Mutations in a minibinder against an Aureimonas type VI secretion protein

The binder covered a mixed surface of an Aureimonas type VI secretion protein: strands bearing an exposed phenylalanine, proline-rich loops and an aromatic helical patch, with charged side chains scattered among them. All structures were computed, and every statement about binding rests on a prediction for the interface, not a measurement.

Target sequence: MRDVTLSRRSLLALGLLLPVAGCSLLKKDPPLAKEIEIKKPADGAKIDFLATASPLVNPGRDGVPSPISVRLYILSSPDLFTEANFFELWEKDEATLGATLLGKKELFMTPSDVQRISAPLAPDALAVGVTVGFEEFQKAKWRAIIPLQGEKTLKIRAKIDSESVTLGPQDD

Starting binder, 82 residues: SLKEILIKLYKKGEEKFKKAKSKEEKKEIVKELVKEAAEKNGFKLPEDFEIDPEKFFPFPTFSIFYRFLRDNAGIKIKDLNQ

Structure prediction before any mutation:
């Protein structure tokens, strides 16, 4: 969902309710939500991928943390990745992703583990996706994806908690 | 290390599973994977050992594979981290 559309509708509604507020006054309102520009990588671009697993990762039904597998995907399009179900990506990822799959890496992590890898970003890459093999995948946030914005070095972290994964900056 | 051995066995089983042409062949590949992993840890499974297809079929996640070994061969997280 794009916040820009909602913010513009809200600003226009406020402007209509406050007839003194002209278009020039709307330009002084707080900025609307930032737009993300998707851009292909520069020549020689790479990903610097940091994966961190919680001490409490993947507790399963018995409540005991257990190892997980983590898969990193370099993609020319996010659509097939985001539309697939867990088994389509887990068992048949290459067939499911087809021509959109440009690169794949797999890590095996125990609780509290920290791993860092690097990989090239193919010239037509537009997104980076991650899946995590949670035992309780039905209730887990087992997948995350971010678009590429032309980074020379994409520094991202997969933060893997009990039953969720998020992608974000490494600065935390 | 035990972690590296288990990962190698797991990935070998996964590659065989992808190439298998029948459900029966796929089931045997998973049984062989579990049996070989247990034997590498000094545990023998019963000859009439059965795999619960709802837990192992299609190919198990690494979590499910680990948990089976934990419950039947006594492998623990500390063994993987050595």
């Amino acid at each position: 969902m794009r916040d820009v559309t909602l913010s513009r509708r809200s600003l226009l509604a406020l402007g209509l309710l406050l007839p003194v507020a002209g278009c020039s006054l709307l330009k002084k309102d707080p900025p609307l939500a930032k737009e993300i520009e998707i851009k292909k990588p520069a020549d020689g671009a790479k990903i610097d991928f940091l994966a961190t697993a919680s001490p409490l990762v993947n507790p399963g039904r018995d409540g005991v943390p257990s190892p997980i597998s983590v898969r990193l995907y370099i993609l020319s399009s996010p659509d097939l990745f985001t539309e697939a179900n867990f088994f389509e990506l887990w068992e048949k990822d290459e067939a499911t992703l087809g021509a959109t799959l440009l690169g794949k890496k797999e890590l095996f992590m125990t609780p509290s583990d920290v791993q860092r890898i690097s990989a090239p970003l193919a010239p037509d890459a537009l997104a980076v996706g991650v899946t995590v093999g949670f035992e309780e995948f039905q209730k887990a946030k087992w997948r995350a994806i971010i678009p590429l914005q032309g980074e020379k070095t994409l520094k991202i972290r997969a933060k893997i908690d009990s039953e969720s994964v998020t992608l974000g900056p490494q600065d935390d | 290390s035990l972690k590296e051995i288990l990962i190698k066995l797991y990935k070998k089983g996964e590659e065989k599973f992808k190439k298998a042409k029948s459900k029966e062949e796929k089931k045997e590949i998973v049984k062989e994977l579990v049996k070989e992993a247990a034997e590498k840890n000094g545990f023998k499974l019963p000859e009439d050992f059965e795999i619960d297809p709802e837990k192992f079929f299609p190919f198990p996640t690494f979590s499910i594979f680990y948990r089976f070994l934990r419950d039947n061969a006594g492998i623990k997280i500390k063994d993987l981290n050595q």

Each design mutated the parent sequence, meaning the best binder so far. Target residues are labelled as such; all others belong to the binder.

Design 1. E14V replaced a helix 1 salt bridge to target R71, and L80F enlarged a helix 4 residue resting on target T110. Predicted binding was weaker. F80 reached target P67 too, but V14 held no steady contact, so the added packing may not have made up for the missing ion pair.

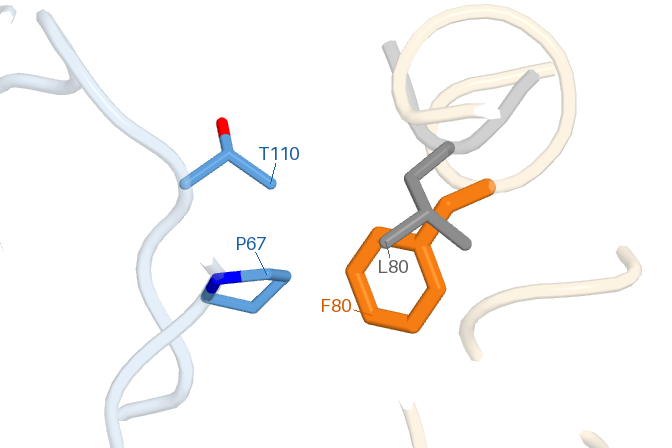
L80F beside target P67 and T110, with the old side chain gray, the new one orange and target residues blue. In every panel, a dashed line is a polar contact in that particular model; only those that persist from model to model count as bonds in the text.

Design 2. E14H altered the same salt bridge, while F17M replaced a helix 1 ring lying against target E91. The result was a predicted loss. H14 only grazed the target and M17 found no lasting partner; histidine, being mostly neutral, probably offered little electrostatic attraction.

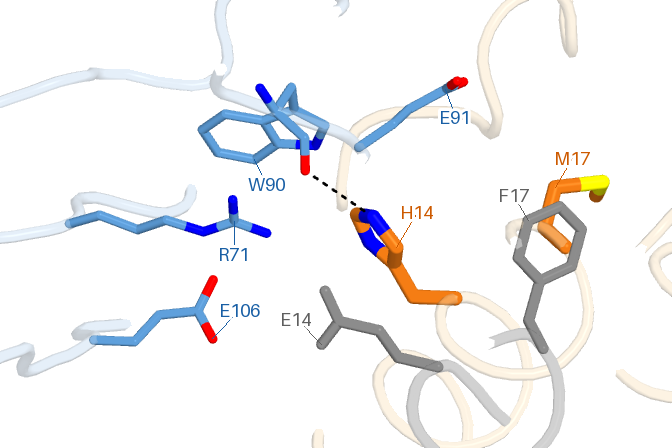
E14H and F17M with target R71, W90, E91 and E106.

Design 3. P58F changed a loop residue against target F87 and E91, R70H a helix 3 salt bridge to target D62, and I77T a helix 4 contact with target P67 and P111. This was a poorer predicted binder. F58 and T77 kept those neighbors, but H70 hardly reached the aspartate, a plausible cost.

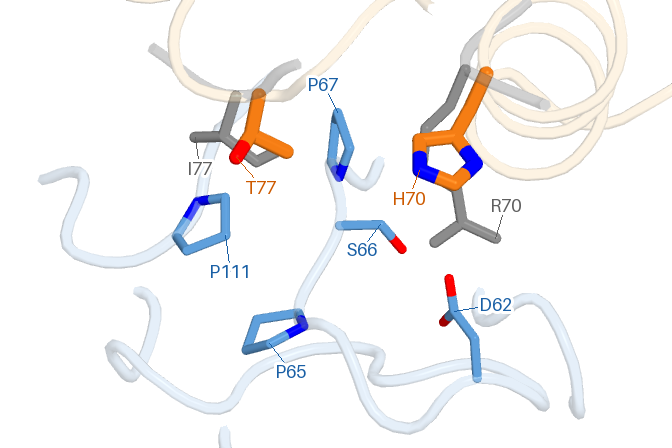
I77T and R70H near target D62, P67 and P111, with the old binder laid onto the new pose.

Design 4. In helix 3, F62Y added a hydroxyl to the ring against target P67 and F108, and R70E reversed the charge facing target D62. Together they were predicted to be harmful. The pose changed: Y62 hydrogen-bonded to target E91, and E70 had no stable contact. Repulsion from the aspartate may have contributed.

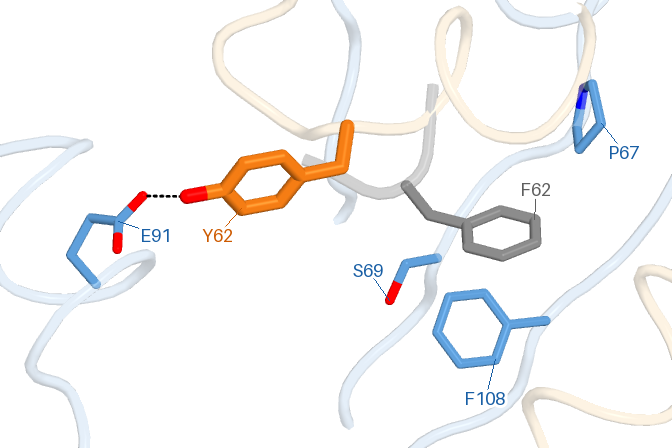
F62Y with target P67, S69, E91 and F108.

Design 5. K3Q replaced a helix 1 lysine bonded to target D113 and the target F108 backbone; R67E reversed a helix 3 charge paired with target E135. The design was expected to be a weaker binder. Q3 made only glancing contacts and E67 sat near the like-charged glutamate, suggesting that this acidic surface preferred positive partners.

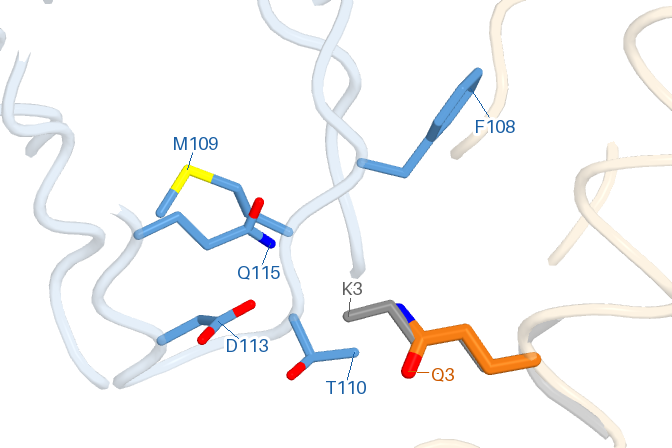
K3Q with target F108, T110 and D113.

Design 6. In helix 1, Y10L replaced a ring packed against target F108, and K18R a lysine near target K104. Predicted binding weakened. R18 gained a salt bridge to target D93 but lay near target R71 and K104, while L10 scarcely met the phenylalanine. Either repulsion or thinner packing could have been responsible.

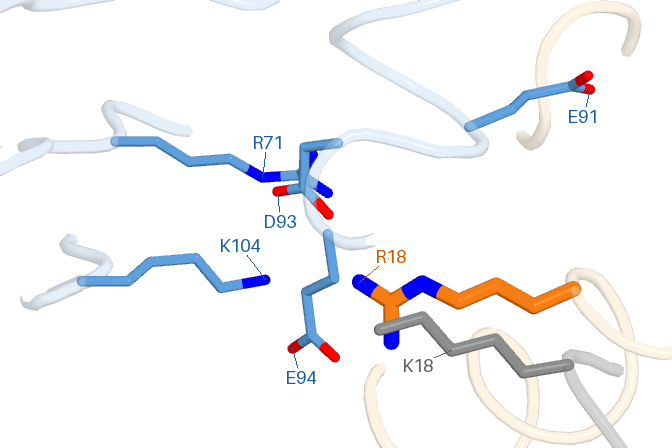
K18R among target R71, D93 and K104.

Design 7. E14R reversed a charge paired with target R71 but close to target E106, and I64K changed a helix 3 residue without steady contacts. This brought a predicted gain, and both mutations were carried forward. R14 paired with target E106, though still near target R71, and K64 made a backbone hydrogen bond with target E135. S63 and R67 also added hydrogen bonds, so a richer polar network may explain the gain.

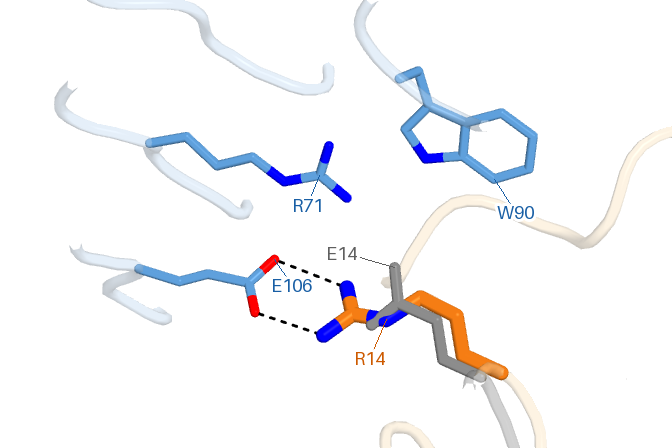
E14R with target R71, W90 and E106.

Design 8. Y10M replaced the ring on target F108, and I77R put a charge against target P67 and P111. A large predicted loss followed, with no reliable pose to inspect. Disturbing two nonpolar contacts at once was a possible cause.

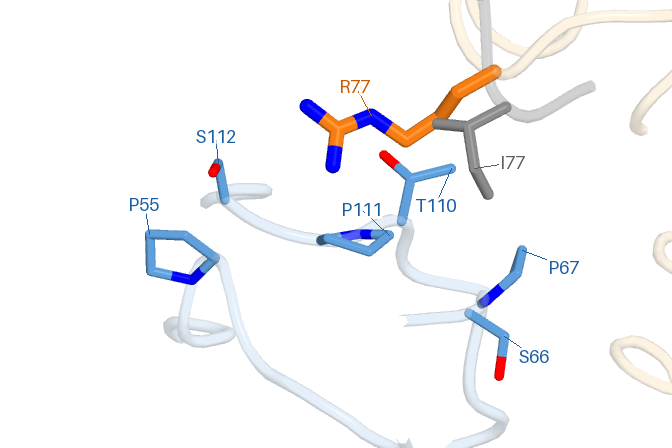
I77R with target P67, T110 and P111.

Design 9. F59I changed a loop residue that brushed target E91, F62H the ring against target P67 and F108, and R70N the partner of target D62. Predicted binding was far weaker. The model settled on no trustworthy placement, perhaps because hydrophobic packing and a salt bridge were compromised together.

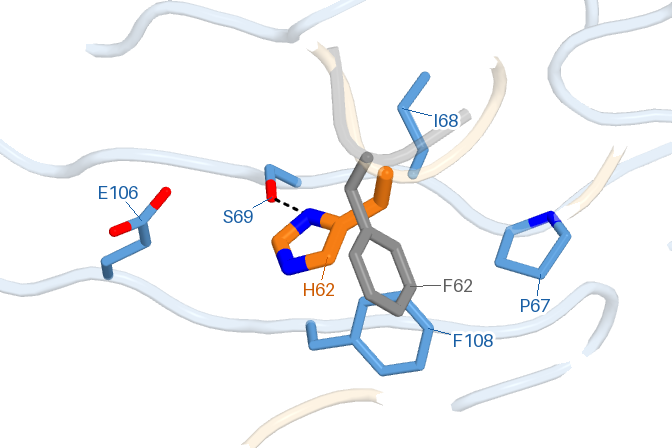
F62H with target P67, S69 and F108.

Design 10. F59G removed the loop ring skimming target E91, and P60L replaced a neighbor with no steady contact. The pair was predicted to be helpful and entered the parent sequence. Both new residues touched the target only lightly, but P58 gained packing against target F86 and F137, and K18 against target E91. A more flexible loop may have settled better on the aromatic patch.

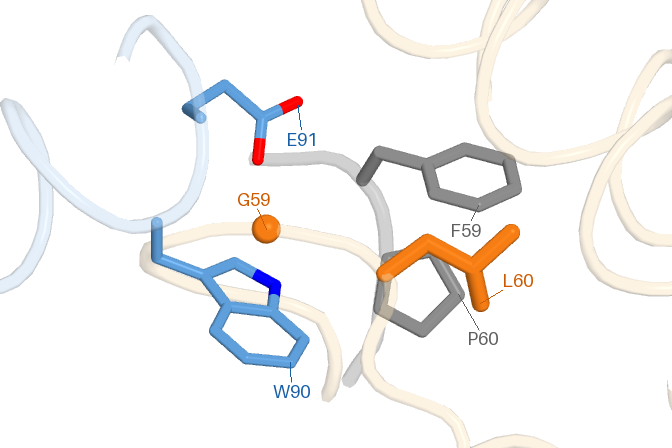
G59 and L60, from F59G and P60L, near target W90 and E91.

Design 11. G59N replaced the glycine just touching target E91, and L80T shortened the residue on target T110. This was a much poorer predicted binder. N59 packed against target F86 and E91, but P58 lost its recent contacts, K64 lost a salt bridge to target E135, and T80 only grazed target P111. Either a shifted loop or reduced helix 4 packing could account for it.

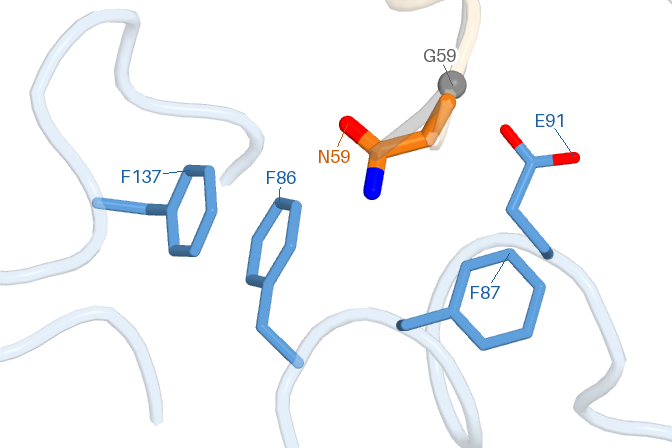
G59N with target F86, F87, E91 and F137.

Design 12. I7T and Y10M changed two helix 1 residues covering target F108. They were predicted to be very harmful. Both replacements still touched that ring, although K3 lost its hydrogen bond to the target backbone and S63 its bond to target N58. A smaller polar residue and a flexible chain probably made a looser cover.

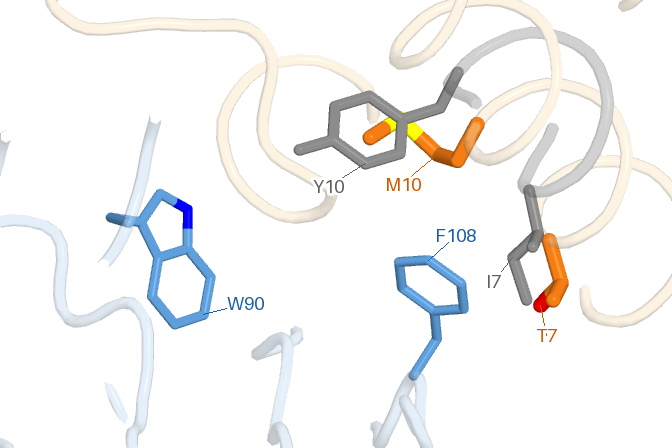
I7T and Y10M with target W90 and F108.

Design 13. Y10T shortened the residue on target F108. R67K replaced an arginine bridging target D62 and E135 and hydrogen-bonding to target N58, P59, V64 and S66, while R70K changed the other partner of target D62. The predicted loss was large. T10 lost steady contact, K70 barely reached the aspartate, and K67 kept only its salt bridges. Lysine preserved charge but apparently could not reproduce arginine's spread of hydrogen bonds.

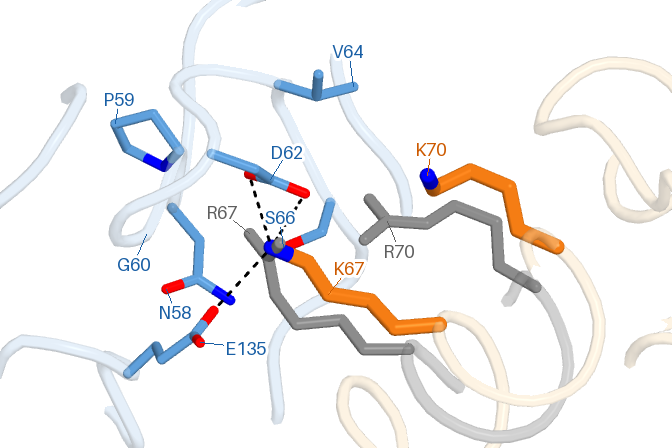
R67K and R70K with target N58, D62, S66 and E135.

Design 14. Y10E and F62I removed two rings packed against target F108, the latter also against target P67. The design was expected to be a far weaker binder. I62 kept both contacts and added target I68, while E10 paired with target R71 near the like-charged target E106. K3 lost both its bonds and K11 left the phenylalanine, suggesting that helix 1 had lost its seating.

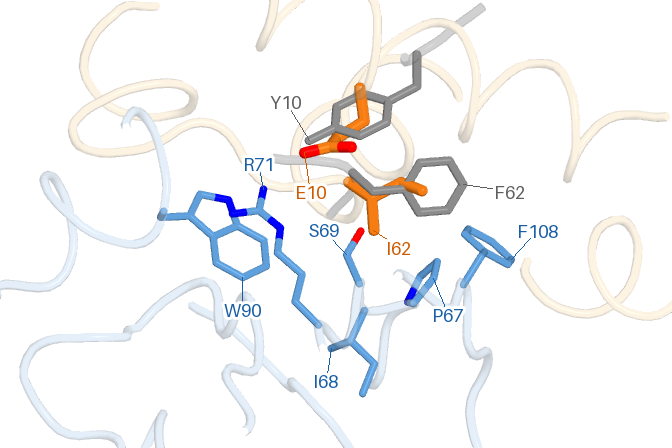
F62I and Y10E with target P67, I68, R71 and F108.

Design 15. P58F changed the loop residue against target F86, F87 and F137, F62Y the ring against target P67 and F108, and I77V the contact with target P67 and P111. Predicted binding was stronger, and all three were kept. Y62 and V77 retained their partners, F58 kept only target F137, and T61 gained target F86. These contacts did not clearly explain the gain. P58F and F62Y had each previously accompanied an R70 mutation, which may have caused those earlier losses.

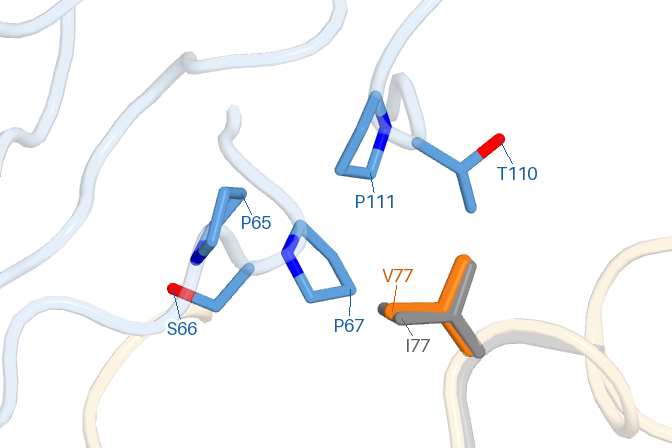
I77V with target P67, T110 and P111.

Design 16. Y10M replaced the ring on target F108, and S63I a helix 3 serine hydrogen-bonded to target N58 and E135. The outcome was a large predicted loss, and no dependable pose emerged. Isoleucine was bulkier and lacked the hydroxyl, but its effect could not be separated from that of Y10M.

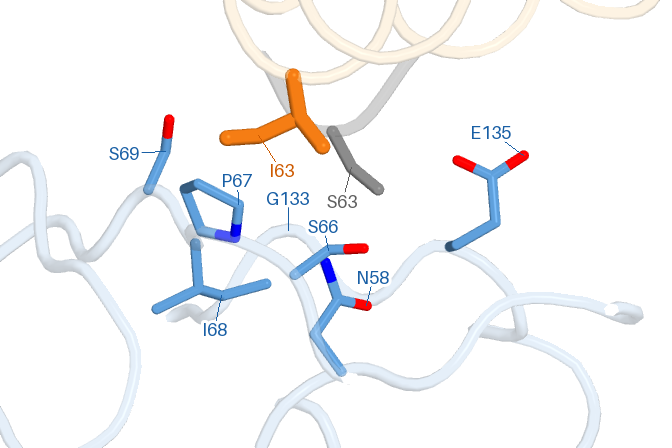
S63I with target N58, P67, G133 and E135.

Design 15 was the best overall and a far better predicted binder than the start, with a confidently modelled interface. It carried E14R, P58F, F59G, P60L, F62Y, I64K and I77V.

Final binder: SLKEILIKLYKKGREKFKKAKSKEEKKEIVKELVKEAAEKNGFKLPEDFEIDPEKFFFGLTYSKFYRFLRDNAGIKVKDLNQ

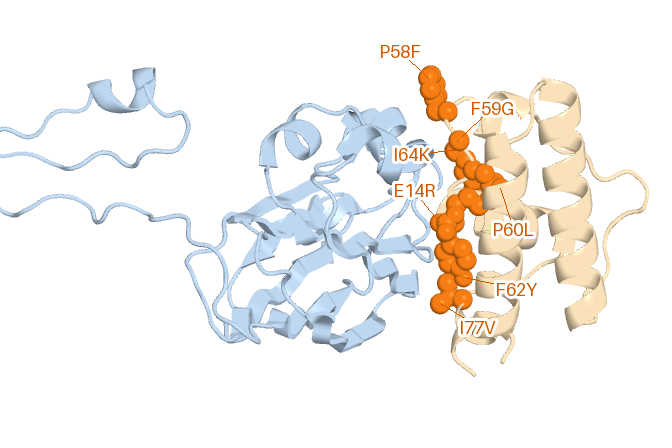
The final complex, target pale blue and binder pale orange, with side chains that differ from the start as orange spheres.

Because mutations always came in groups, preferences at single positions remained inferences. The predictions favored covering target F108 with I7, Y10, K11 and phenylalanine or tyrosine at 62. They also favored nonpolar residues at 77 and 80 against target P67, P111 and T110, with F58 and T61 on the aromatic patch and G59 and L60 between them.

Around this packing, the predictions favored positive side chains facing target acids: K3 at target D113, R14 at target E106, K64 and R67 at target E135, and R67 and R70 at target D62. The small hydroxyl-bearing S63 completed the network. The changes to avoid were replacing Y10 or R70, which accompanied a predicted loss every time, giving up arginine at 67, and putting polar or charged side chains into the nonpolar contacts of helix 4.